Designing a minibinder against a thioredoxin-like protein

The starting design is a 92-residue minibinder that lays a sheet and a helix against a thioredoxin-like fold domain-containing protein from the Bacteroidota/Chlorobiota group. Every complex described here is a model, and every outcome is a prediction drawn from such models, with nothing measured.

Target sequence: MSSARYIDVYTAGCPLCEDAVATVRRLAAPGQTVTVHDLRDAELADRIASLGIRSVPAVAVDGRLAGCCVDRGVDERALRAAGVGA

Starting design: QLVLKKKEAKKGIKEVAKENNLDLKDIKVKEIVLIIVRYKNGKPKVAIYKIKVSYKEKDDKDDELKNRTFYLLVLHLKGKKPYFVLINPYHQ

Predicted starting complex, target first:
Amino acid sequence: MSSARYIDVYTAGCPLCEDAVATVRRLAAPGQTVTVHDLRDAELADRIASLGIRSVPAVAVDGRLAGCCVDRGVDERALRAAGVGA
Amino acid sequence: QLVLKKKEAKKGIKEVAKENNLDLKDIKVKEIVLIIVRYKNGKPKVAIYKIKVSYKEKDDKDDELKNRTFYLLVLHLKGKKPYFVLINPYHQ
Repeated sequence: MSSARYIDVYTAGCPLCEDAVATVRRLAAPGQTVTVHDLRDAELADRIASLGIRSVPAVAVDGRLAGCCVDRGVDERALRAAGVGA
Repeated sequence: QLVLKKKEAKKGIKEVAKENNLDLKDIKVKEIVLIIVRYKNGKPKVAIYKIKVSYKEKDDKDDELKNRTFYLLVLHLKGKKPYFVLINPYHQ
């Protein structure tokens, strides 16, 4: 399968969210577009539910959620396994 | 106007705990504080609550009562039940 093109980071502005954004930006390959979405934006509500996001920070790679980000930190191995930096 | 009742908060915490592999029982909501609300078409659409709970861990042989603060983002979707998202805290 081809390399991932789109990385979406979902945040509510928390410190762990900031760590997730920084980590994704650092790991992303030159051909990967990183977009940051703030869930406090009321316009995103329906999209968040349709994607099945149940916690923030959350990262999606080509529309699929990665298991990266829990209260113990940002999991770089999970991000790489999902295709970030590949 | 208060958007979240204790029963709704407890339900939301149970949902996010399950989805995030937190195995909690005997959840009691102690306090609910509205942090942020955003409106769309004059109605609440997104809200963030700070919720203090007491609970017990399922496999804790001592059955110890614990306290935790949850930050929940609540999405109000047209014609649907409220949707809950856990805001993960910074670990210590």

The binder's fourth strand runs alongside a target loop, with Leu86 and the neighboring loop residue Asn88 making backbone hydrogen bonds to target Arg54 and Val56. Binder Tyr83 rests against target Ala49, Ile53 and Arg54. The second and third strands cover the target helix around Ala42 and Ala45, while the first helix reaches target Arg54. Each variant carries replacements in the binder and is compared with the incumbent, the best design so far.

What does Val33Thr+Ile36Glu+Leu75Ile do to this arrangement? The variant ranks about level, so the starting design stays. On the third strand, Ile75 covers target Ala45 and Ile48 as leucine did, suggesting that either hydrophobic shape suits the patch. On the first strand, position 33 remains clear of the target and position 36 only grazes target Arg40.

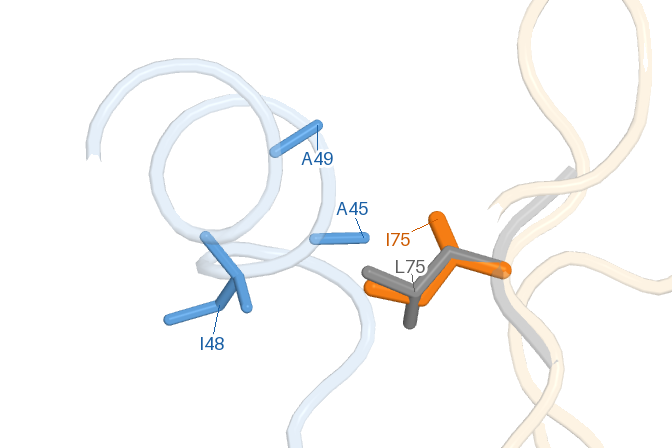
Leu75Ile beside target Ala45, Ile48 and Ala49, with the old side chain gray, the new one orange and target residues blue. Dashes in these pictures mark polar contacts in a single prediction; some don't hold up in repeat predictions, and the text doesn't count them.

How does Leu77Ile+Val85Gly fare? It is a far poorer predicted binder. Leu77 lay against target Ala45 and Asp46, whereas isoleucine only brushes that helix. Glycine removes the fourth-strand side chain that met target Arg54 and Ser55, and its flexibility may loosen the strand. Either loss could be responsible.

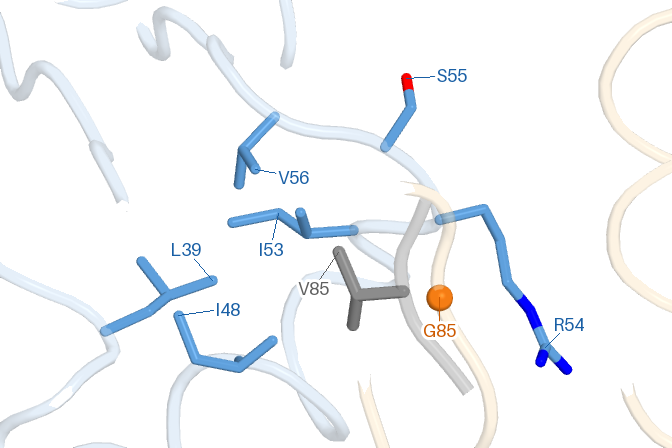
Val85Gly near target Leu39, Arg54, Ser55 and Val56.

What about Glu19His+Leu86Glu? The calculation has no real preference, and the incumbent stands. In the first helix, histidine takes over the contact with target Arg54. Glu86 gives up leucine's contact with target Ser55 but preserves the backbone bonds, which may be what matters most there.

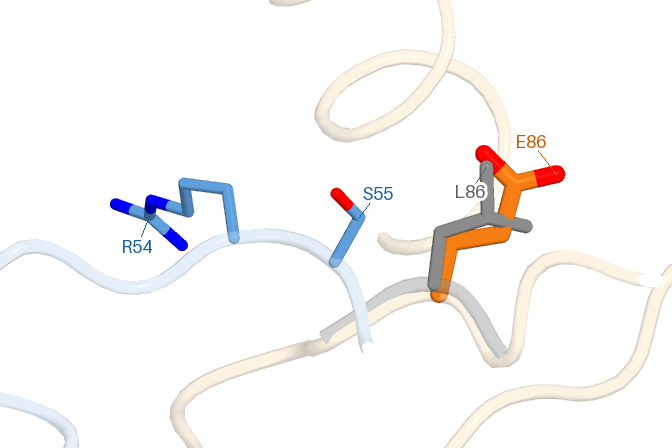
Leu86Glu beside target Arg54 and Ser55.

Where does Leu73Ile+Leu86Ala rank? It essentially ties with the incumbent and is not kept. Ile73, on the third strand, still meets target Leu39. Ala86 loses the Ser55 contact yet remains bonded to the target backbone, again suggesting that this design can spare the leucine side chain.

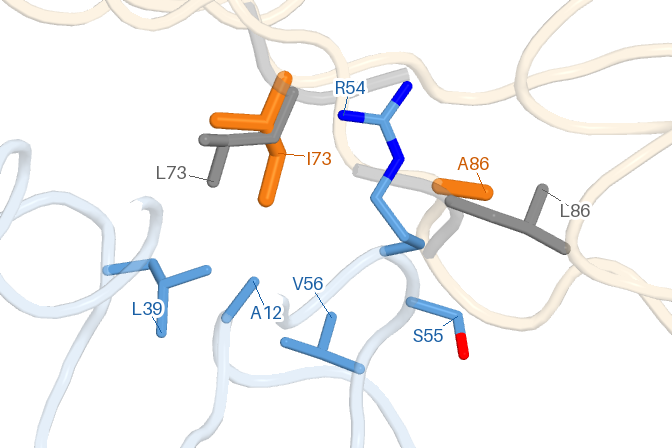
Leu86Ala and Leu73Ile near target Leu39, Arg54, Ser55 and Val56.

What follows from Glu15Lys+Leu86Phe+Tyr90Phe? This variant ranks lower. The first-helix glutamate formed a salt bridge with target Arg54, and lysine puts a like charge there instead. Phe86 retains the backbone bonds without touching target Ser55, while Phe90, in the terminal loop, leaves target Pro15. Repulsion is a plausible cause, though it is not isolated.

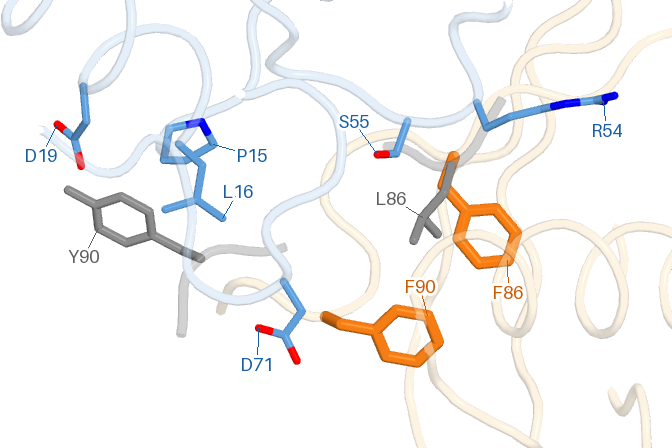
Leu86Phe and Tyr90Phe with target Pro15, Leu16, Arg54 and Ser55.

How does the calculation treat Asp23Glu+Phe70Arg+Asn88Ala? It favors the variant, which becomes the incumbent. Phe70, on the third strand, had no lasting target contact, but arginine forms a salt bridge with target Asp71. Ala88 surrenders asparagine's side-chain hydrogen bond and its contact with target Leu16, keeps the backbone bond to Val56, and lies against Asp71 and Arg72. Loop residue 23 stays out of contact. Meanwhile, binder Glu19 replaces Glu15 as the salt-bridge partner of target Arg54, which binder Val16 now touches too.

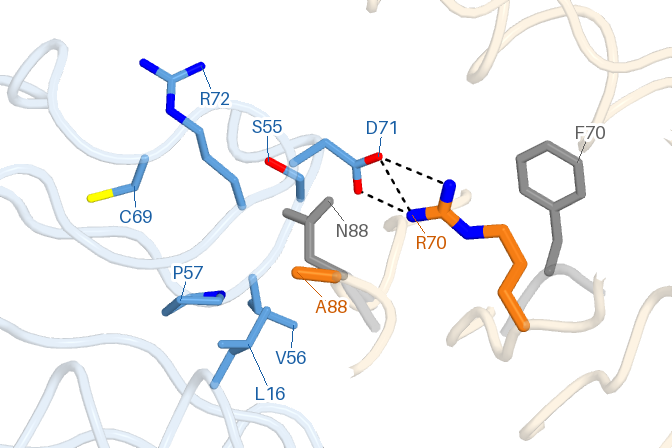
Asn88Ala and Phe70Arg near target Leu16, Val56, Asp71 and Arg72.

What happens with Tyr83Glu+Phe84Trp on the fourth strand? The design ranks far lower. Tyrosine lay across target Ala49, Ile53 and Arg54 and hydrogen-bonded to the Ile53 backbone, none of which glutamate does. Trp84 also loses the backbone bond to target Arg54. A charged side chain seems a poor substitute for a ring on this partly hydrophobic surface.

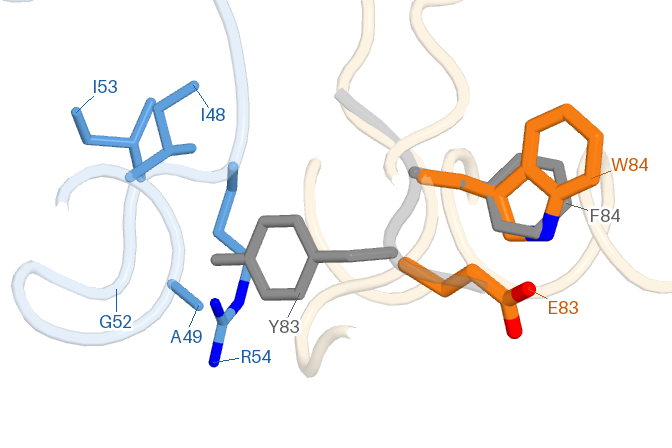
Tyr83Glu and Phe84Trp by target Ala49, Ile53 and Arg54.

And Tyr83Glu+Phe84Gly+Val85Pro? The calculation strongly disfavors it. No reliable placement emerges, so the new contacts cannot be read. The variant removes the side chains that met target Leu39, Ala49 and Ile53, and glycine followed by proline would be expected to disrupt a strand.

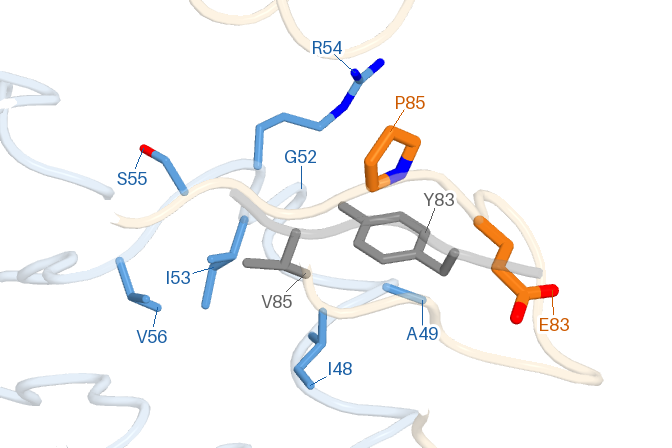
Val85Pro and Tyr83Glu with target Ala49, Ile53, Arg54 and Ser55.

What if Arg70Phe+Ala88Asn restores those two starting residues? The result is a poorer predicted binder. The salt bridge from position 70 to target Asp71 disappears, and Asn88 returns to target Leu16, leaving Arg72. Since Glu23 remains, the earlier gain appears to come from Arg70, Ala88 or both.

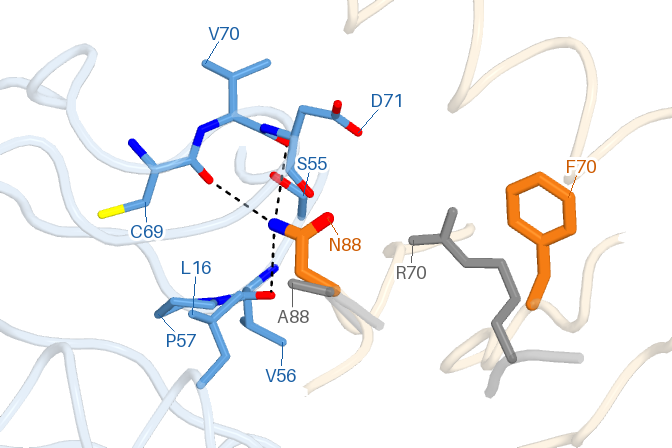
Ala88Asn and Arg70Phe near target Leu16, Val56 and Asp71.

How does Leu22Phe+Arg70Lys compare? It ranks much lower. Lysine maintains the salt bridge with target Asp71, and loop residue 22, which only skimmed Asp71, now leans on target Val70. Elsewhere, binder Leu86 loses target Asp71 and binder Ala88 loses Arg72. The ring may crowd this corner, but the contacts do not readily explain so large a drop.

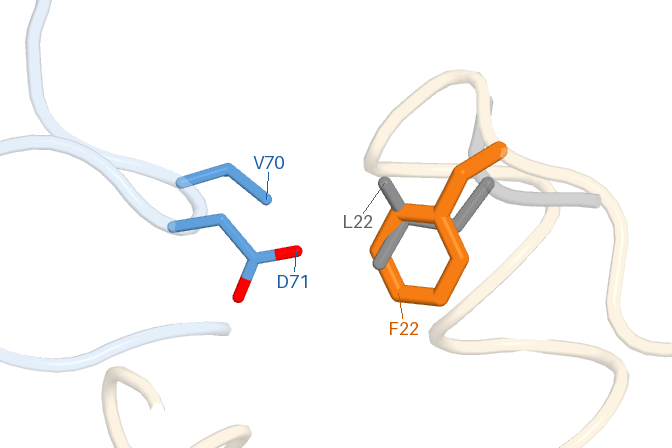
Leu22Phe beside target Val70 and Asp71.

What comes of Leu22Asp+Val46Lys? The variant is disfavored. Lys46, on the second strand, touches target Ala42 as valine did, without gaining a salt bridge. Asp22 makes no lasting contact, and binder Leu86 and Ala88 both lose target Asp71. Placing one acid near another may unsettle that region.

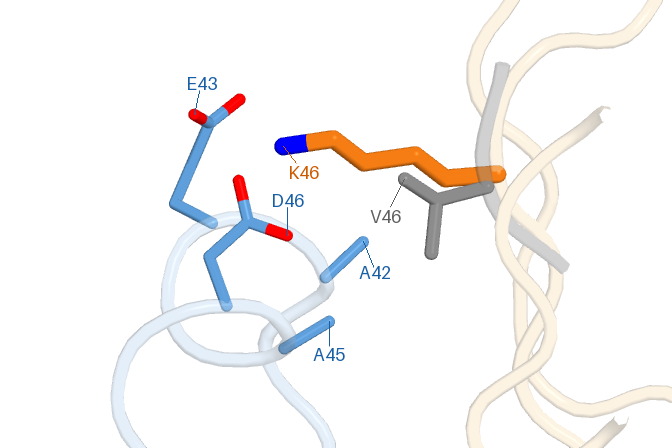
Val46Lys next to target Ala42, Glu43, Ala45 and Asp46.

Where does Tyr83Glu+Leu86Trp land? It ranks far below the incumbent. Glu83 forms a salt bridge with target Arg54, and Trp86 keeps the backbone bonds while hydrogen-bonding to target Asp71. These polar gains apparently cannot offset the loss of tyrosine's contacts, together with those of binder Val46 and Ile48.

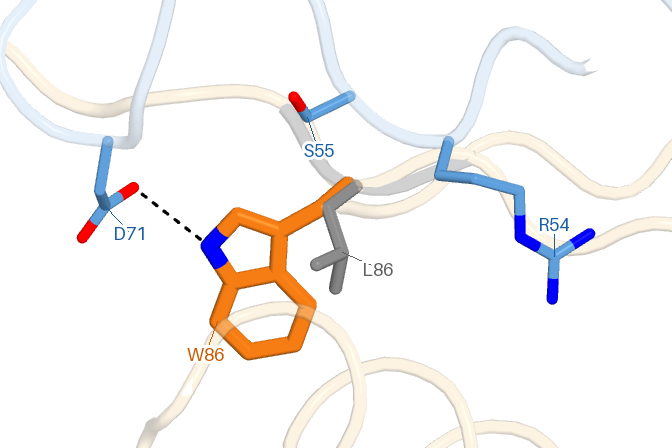
Leu86Trp beside target Arg54, Ser55 and Asp71.

What is the effect of Leu86Phe+Pro89Ser? Predicted binding is poorer. Phe86 holds the backbone bonds and target Ser55 but loses Asp71. Ser89 is as peripheral as proline was, yet its binder neighbors Ala88 and Tyr90 lose target Arg72 and Pro15, respectively. Proline may have steadied this loop, or the bulkier ring may displace it.

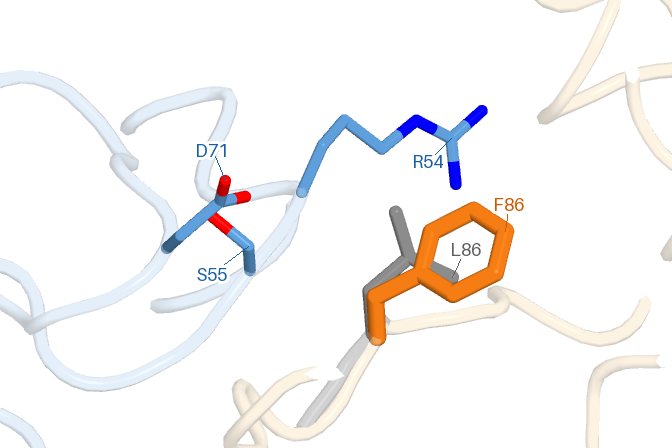
Leu86Phe beside target Arg54, Ser55 and Asp71.

How is Tyr83Met+Leu86Gln+Ala88Trp judged? It is heavily disfavored, and the model cannot settle on a dependable complex. Losing the tyrosine ring could contribute, as could forcing tryptophan into alanine's place beside target Asp71 and Arg72, but there are no trustworthy contacts to decide between them.

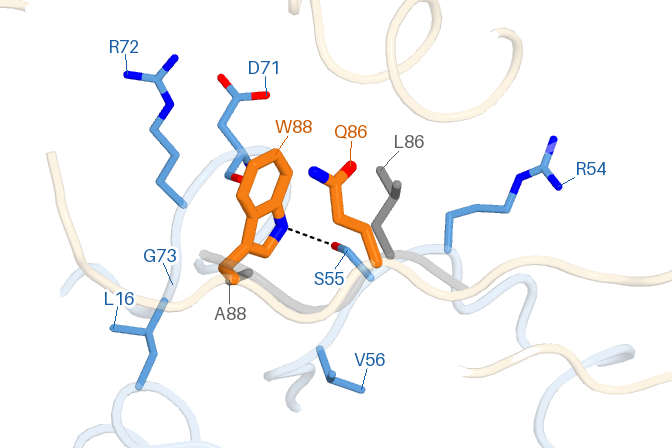
Ala88Trp and Leu86Gln near target Val56, Asp71 and Arg72.

What do we get from Val16Ser+Tyr83His? The variant ranks lower. Histidine preserves the contact with target Ala49 and the hydrogen bond to Ile53, but no longer rests against Ile53 or Arg54. In the first helix, Ser16 largely lets go of target Arg54 too. The smaller side chains seem to leave that arginine less well covered.

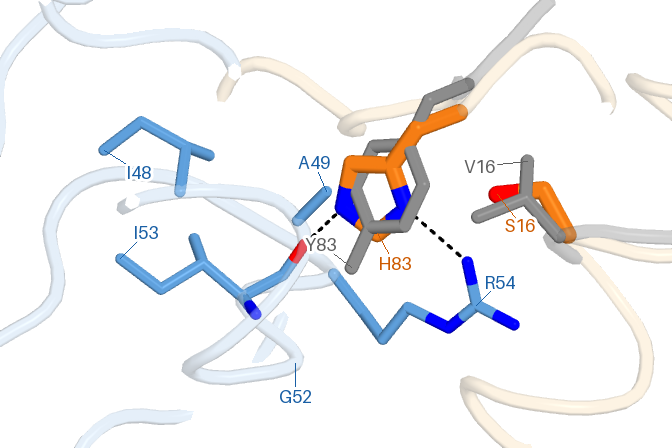
Tyr83His and Val16Ser near target Ala49, Ile53 and Arg54.

What does Asn20Leu+Ile36Val bring? It is a better predicted binder and becomes the incumbent. Asn20, in the first helix, had only glancing contacts, whereas leucine settles against target Arg54 and Val70. Binder Leu22 also closes on target Asp71. Val36 stays marginal, as isoleucine was, so added hydrophobic contact at position 20 is the likelier explanation, though the two are not tested apart.

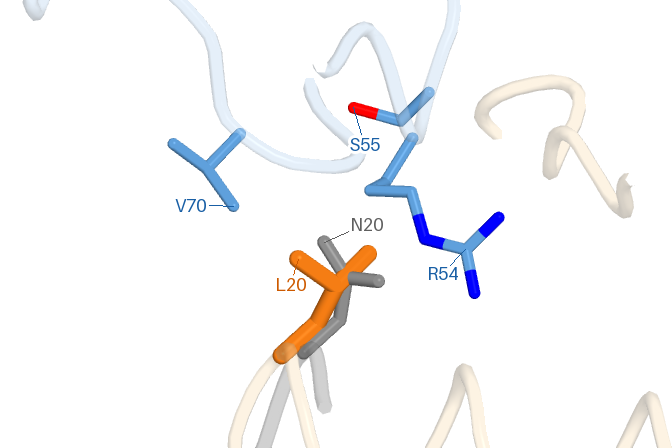
Asn20Leu among target Arg54, Ser55 and Val70.

How does Arg70His+Tyr90Asn perform? It ranks much lower. Histidine, shorter and mostly uncharged, makes no salt bridge with target Asp71. Asn90 still touches target Pro15 but gives up tyrosine's contact with Leu16. Both losses may count.

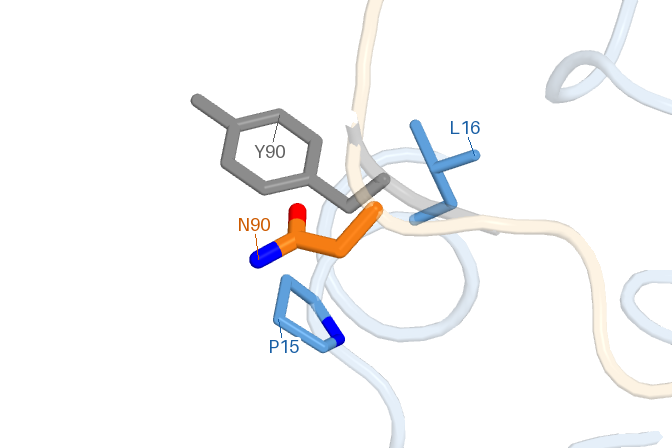
Tyr90Asn beside target Pro15 and Leu16.

The best design overall therefore carries Asn20Leu+Asp23Glu+Ile36Val+Phe70Arg+Asn88Ala. It ranks far higher than the start, and its interface is predicted with confidence.

Final design: QLVLKKKEAKKGIKEVAKELNLELKDIKVKEIVLIVVRYKNGKPKVAIYKIKVSYKEKDDKDDELKNRTRYLLVLHLKGKKPYFVLIAPYHQ

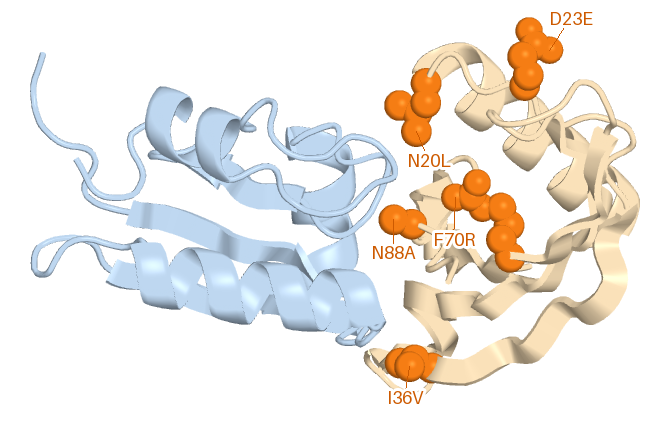
The final complex, with the target pale blue, the binder pale orange and side chains that differ from the start as orange spheres.

What does this target want from a binder? The predictions favor an intact edge strand bonded to the backbone of target Arg54 and Val56, with tyrosine at binder position 83 and valine at 85. Position 86 accepted alanine or glutamate in the starting design, but every variant with an aromatic residue there ranked lower. Aliphatic side chains at binder positions 73, 75 and 77 cover target Leu39 and the adjacent helix. Around target Arg54, the favored design offers Val16, Leu20 and the acidic Glu19. Near target Asp71 it offers Arg70, a small Ala88 and Leu22, with Tyr90 reaching target Pro15 and Leu16.

With the caution that replacements came in groups, the predictions argue against replacing Tyr83, putting glycine or proline in the edge strand, bringing positive charge to target Arg54, or placing a ring or an acid at binder position 22. They favor keeping Arg70, since even the variant whose lysine preserved its salt bridge ranked far lower.